Researcher: The target is glutamate 5-kinase: MGMREEIQAELAEAFDDPDGLADAVQQFTGGITLPGSWDPVSEISGPPTVIEYSGRGIFGSYKANLIDGESIKASDQQLTALTNEVTGVPQAGHKINGYDVLAVGTDPTAAIYQIQLRQI

The starting nanobody is: QVQLQESGGGLVQAGGSLRLSCAASGFIPDFSREGWYRQAPGKEREFVAAILPADIEVYADSVKGRFTISRDNAKNTVYLQMNSLKPEDTAVYYCAAKYRSSRGRAEYWGQGTQVTVSS

Modeller: All the structures and binding changes here are computational predictions, with no measurement to confirm them.

Researcher: What do L52G and R100L do to the binder?

Modeller: Predicted affinity falls sharply. In the starting design, CDR2's Leu52 rests on target Leu11 and Ala14, while CDR3's Arg100 lies against target Ala9, Glu10 and Glu13, with a backbone hydrogen bond to Glu10. The mutant has no reliable pose, so lost hydrophobic packing and lost positive charge are only possible causes.

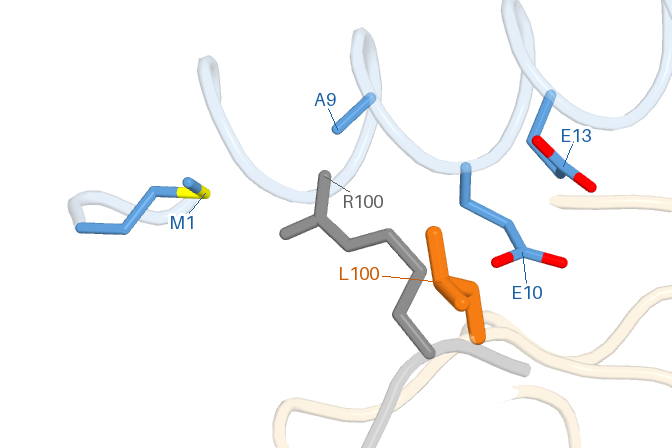
R100L near target Ala9, Glu10 and Glu13, with the old side chain gray, the new one orange and target residues blue. Each close-up shows one of several predicted models, with close polar atoms joined by dashes; the discussion ignores those that don't recur across predictions.

Researcher: And L52N, A54M, R100N and R105D?

Modeller: That mutant ranks far lower and cannot be placed confidently. Binder Ala54 originally grazes target Ile7 and Ile112, and Arg105 grazes target Glu13. Making position 52 polar may spoil its packing, while removing two arginines and adding aspartate probably suits this acidic helix poorly.

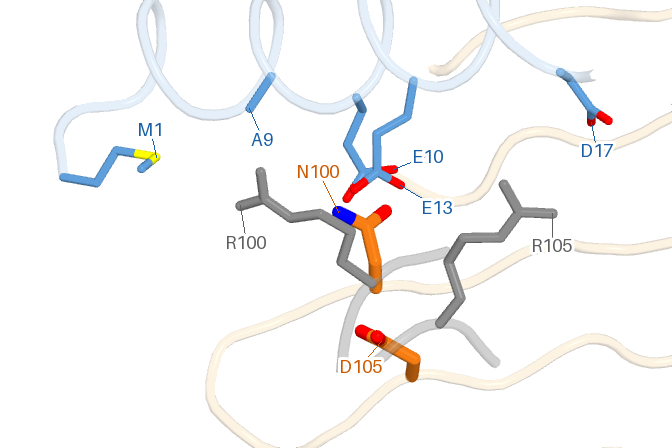
R100N and R105D, laid onto the earlier pose, near target Glu10, Glu13 and Asp17.

Researcher: What about P53R alone?

Modeller: Predicted affinity rises, making this the best design so far. Pro53 in CDR2 touches target Glu10 and Leu11. Arginine keeps both, reaches Ile7 and forms a salt bridge with Glu10, so its long stem and charged tip seem to suit this mixed surface. Binder Ser32 also gains contact with Glu10, although binder Phe31 leaves target Met3, Glu6 and Ile7.

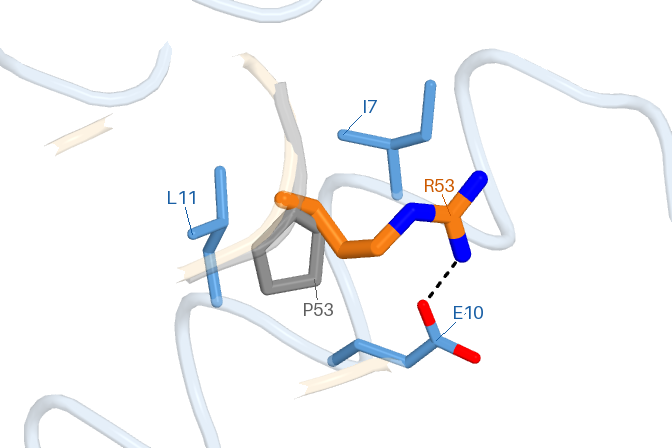
P53R beside target Ile7, Glu10 and Leu11.

Researcher: Keeping Arg53, what happens with E57W and Y59M?

Modeller: They bring a large predicted loss. In CDR2, Glu57 forms a salt bridge with target Lys63, and Tyr59 only brushes target Ala24. Tryptophan cannot supply that charge pair, a plausible cause, though the new pose is uncertain.

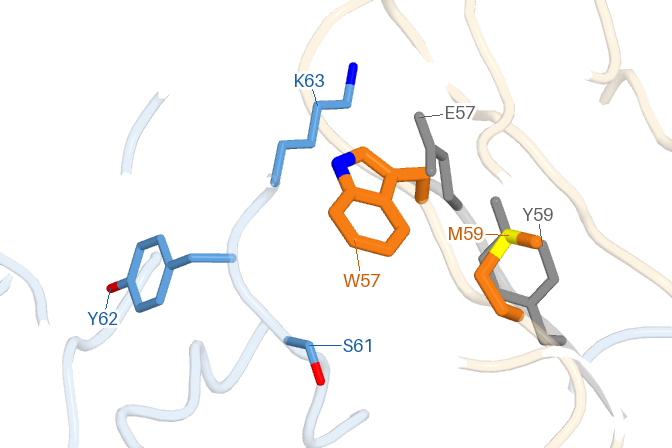
E57W and Y59M near target Ser61, Tyr62 and Lys63.

Researcher: How do S32D, R33S, E57I and R100E fare?

Modeller: This is expected to be a much weaker binder. CDR1's Arg33 normally touches target Ala14 and pairs with Asp17. The mutations remove its charge and that of binder Glu57, and put acids at positions 32 and 100, both next to target Glu10. Repulsion may contribute, but no dependable structure shows it.

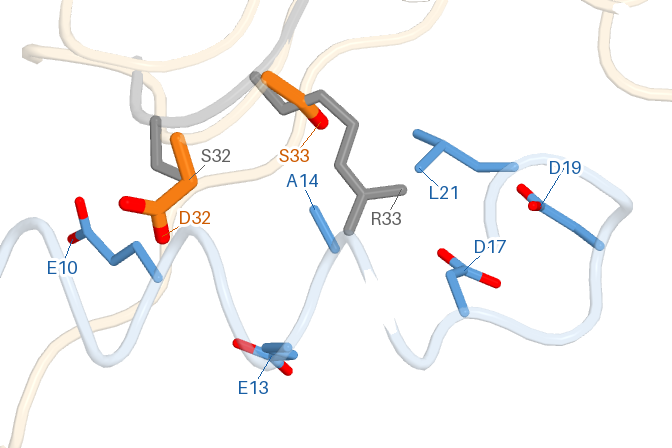
R33S and S32D, laid onto the earlier pose, near target Glu10, Ala14 and Asp17.

Researcher: What about R33E, I56P, E57S and Y59K?

Modeller: Predicted affinity is far lower, and the pose is unresolved. Binder position 33 now carries the same charge as target Asp17, and position 57 cannot form its salt bridge. CDR2's Ile56 normally sits against target Leu11, Thr80 and Ile112, and proline might distort that loop.

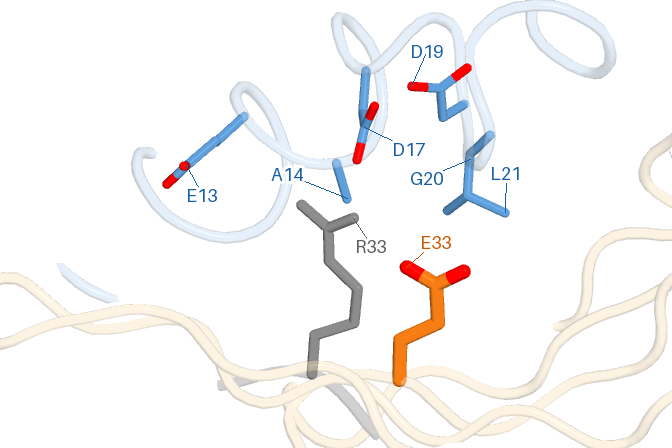
R33E near target Ala14, Asp17 and Asp19.

Researcher: And L52K, Y59T, R100I and R105Y?

Modeller: The mutant ranks far lower, with no trustworthy placement. In the best design so far, binder Arg105 pairs with target Glu13 and Arg100 touches target Glu10. Both charges disappear, while lysine brings a charge to Leu52's nonpolar site. Any of these could be responsible.

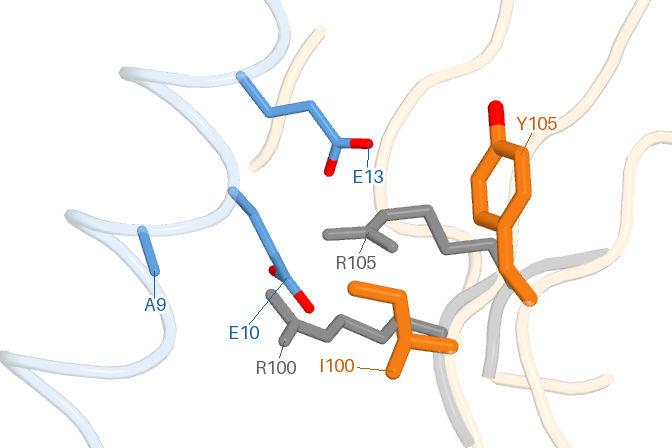
R100I and R105Y, laid onto the earlier pose, near target Ala9, Glu10 and Glu13.

Researcher: What do I56L and R100H give?

Modeller: A predicted gain, and both are carried forward. Leu56 keeps target Thr80 but trades Leu11 and Ile112 for Phe15 and Ile58, perhaps because its different branching fits there. His100 contacts target Glu13 with a hydrogen bond, where arginine touched Glu10. Binder Tyr37 loses contact with target Asp19. Neither mutation can be credited alone.

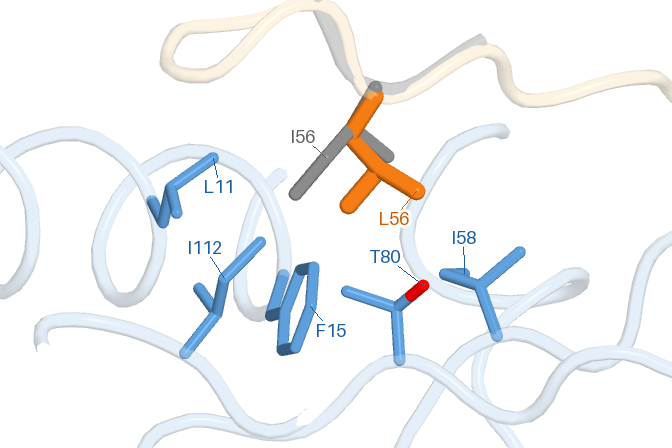
I56L among target Leu11, Phe15, Ile58, Thr80 and Ile112.

Researcher: How does K98R compare with that design?

Modeller: Predicted affinity falls steeply. Lys98 in CDR3 forms a salt bridge with target Asp17, and arginine bridges to both Asp17 and Glu13. The contacts do not explain the loss, but they show that an extra charge pair need not improve a prediction.

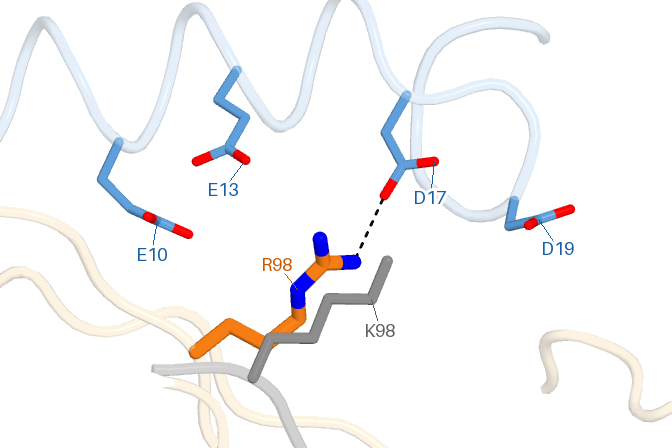
K98R near target Glu13, Asp17 and Asp19.

Researcher: What about R33Y, L52G, K98H and H100R?

Modeller: It ranks much lower and has no convincing pose. Binder Arg33 and Lys98 both pair with target Asp17, and tyrosine and a mostly neutral histidine are unlikely to replace them. The binder also gives up Leu52's side chain and the histidine that bonds to target Glu13.

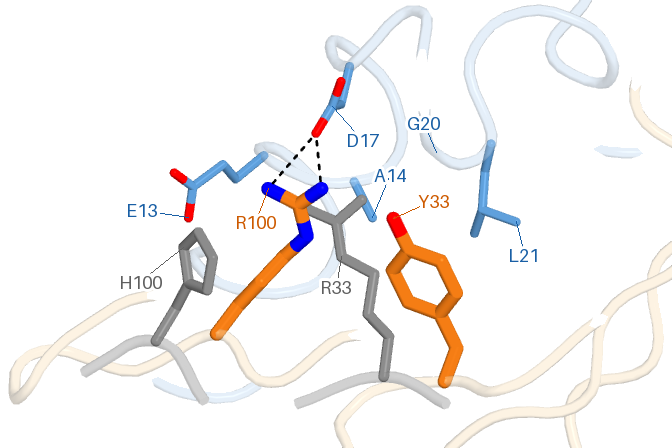
R33Y and H100R near target Glu13, Ala14 and Asp17.

Researcher: And S32Y, R33M, R53N and E57Q?

Modeller: A far weaker binder is expected. Neutral residues replace the partners of target Asp17, Glu10 and Lys63, and a bulky ring replaces the binder's small Ser32 beside Glu10. Losing those salt bridges is a reasonable explanation, though the new contacts cannot be established.

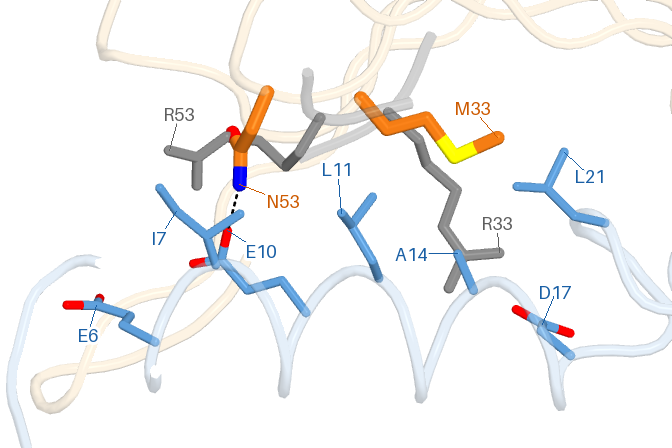
R53N and R33M near target Ile7, Glu10, Ala14 and Asp17.

Researcher: What comes of R33S, R53K, A54G and L56I?

Modeller: A large predicted loss, without a reliable structure. Lys53 keeps the positive charge, Gly54 removes a methyl group that skims target Ile112, and Ile56 restores the starting residue. Serine cannot replace Arg33's bridge to target Asp17, which may matter, but that mutation is not isolated.

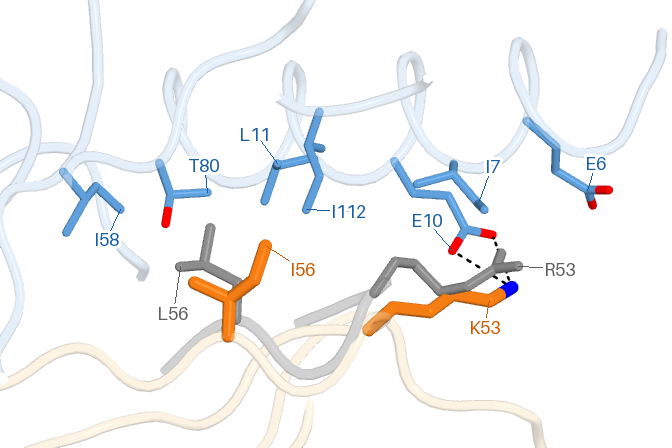
L56I and R53K near target Glu10, Leu11, Ile58 and Thr80.

Researcher: What does E57P do by itself?

Modeller: Predicted affinity is much lower. The salt bridge to target Lys63 disappears, and proline makes no lasting contact. Binder Leu56 also loses target Ile58, although Leu52 gains target Leu21. This supports a role for the acid, but proline's backbone constraints could contribute too.

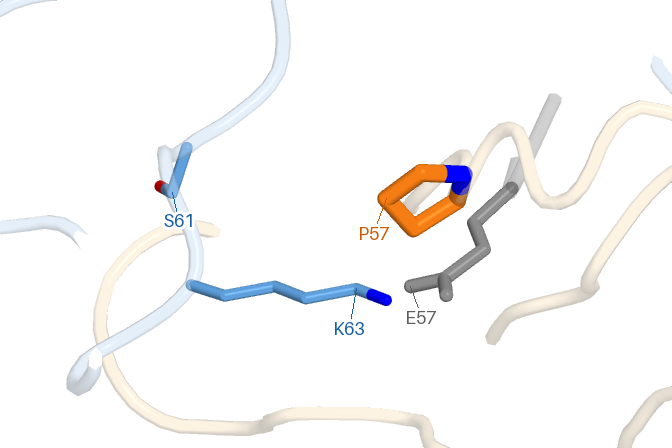
E57P beside target Ser61 and Lys63.

Researcher: And V58W?

Modeller: That mutant ranks far lower. Val58 in CDR2 nestles against target Leu21 and Ile58. Tryptophan is probably too large for the space, although there is no firm pose to confirm a clash.

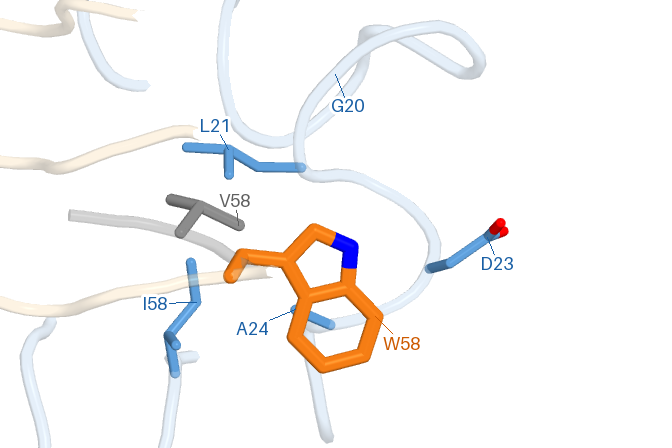
V58W near target Leu21, Ala24 and Ile58.

Researcher: How about D30R, S32N, A54L and V58A?

Modeller: Predicted affinity rises, and this becomes the best design so far. In CDR1, Asp30 has no stable contact, whereas Arg30 forms a salt bridge with target Glu10. Asn32 keeps serine's contact with that glutamate and adds a hydrogen bond. Leu54 reaches target Ile7, Asp107 and Ile112, where alanine hardly met Ile112. Ala58 has only light contact with target Leu21, Ala24 and Ile58.

Elsewhere, binder Leu52 gains target Leu21 and Lys98 regains a bridge to target Asp19, while Arg53 loses packing against Glu10 but keeps its salt bridge. Better charge matching and fuller packing at position 54 may explain the gain, but the mutations cannot be separated.

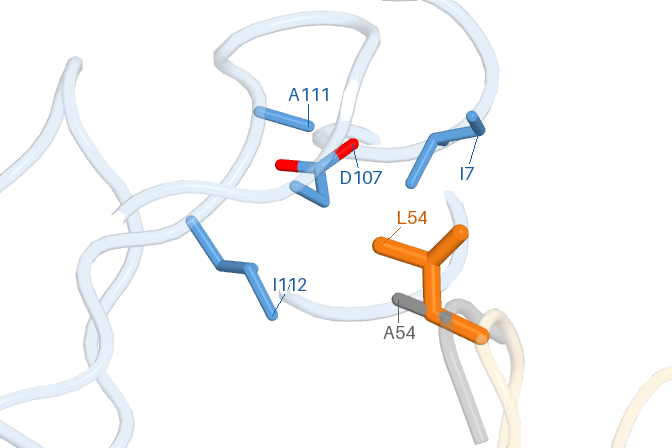
A54L among target Ile7, Asp107, Ala111 and Ile112.

Researcher: With those kept, what does S101E do?

Modeller: Predicted affinity is essentially unchanged, so serine stays. CDR3's Ser101 touches target Glu10. Glutamate instead lies against target Glu13, making a backbone hydrogen bond but bringing like charges together. Binder Arg33 gains a bridge to Glu13 and packing against Asp17, Asn32's hydrogen bond shifts to Glu10's backbone, and Leu52 loses target Leu21. These effects may cancel.

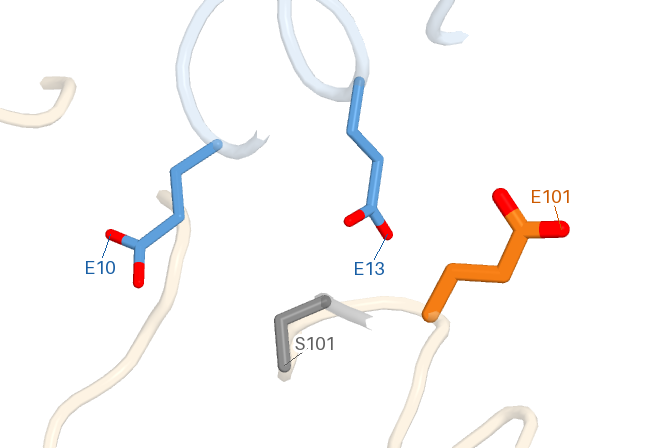
S101E beside target Glu10 and Glu13.

Researcher: Which design is best overall?

Modeller: The one carrying D30R, S32N, P53R, A54L, I56L, V58A and R100H, which ranks far higher than the start and has a confidently predicted interface: QVQLQESGGGLVQAGGSLRLSCAASGFIPRFNREGWYRQAPGKEREFVAAILRLDLEAYADSVKGRFTISRDNAKNTVYLQMNSLKPEDTAVYYCAAKYHSSRGRAEYWGQGTQVTVSS

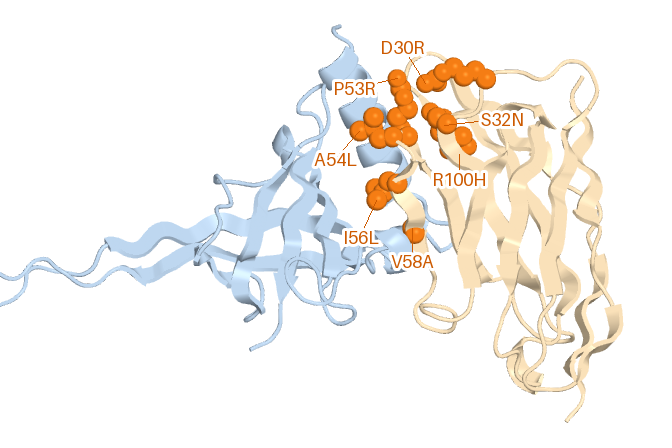
The final complex, with the target pale blue, the binder pale orange and side chains that differ from the start as orange spheres.

Researcher: So what does this target want from a binder?

Modeller: The predictions favor positive and hydrogen-bonding side chains along its acidic helix and the following loop. Binder Arg30, Asn32 and Arg53 meet target Glu10, Arg105 pairs with Glu13, Arg33 with Asp17, and Lys98 with Asp17 and Asp19. An acid is favored at binder position 57, opposite target Lys63.

They also favor medium-sized aliphatic residues in CDR2, where Leu52, Leu54 and Leu56 cover target Ile7, Leu11, Ala14, Phe15, Leu21, Ile58 and Ile112. From the framework, Tyr37 and Phe47 rest on target Asp19 through Leu21, and Lys64 bonds to the backbone of target Phe59.

Single mutations argue against proline at binder position 57, tryptophan at 58 and even arginine at 98. Replacing Arg33 or Leu52 also looks unfavorable, though that evidence comes only from combined mutations. Position 100 can take histidine, but it makes no clear contact in the final model, and an acid at 101 brings no predicted benefit.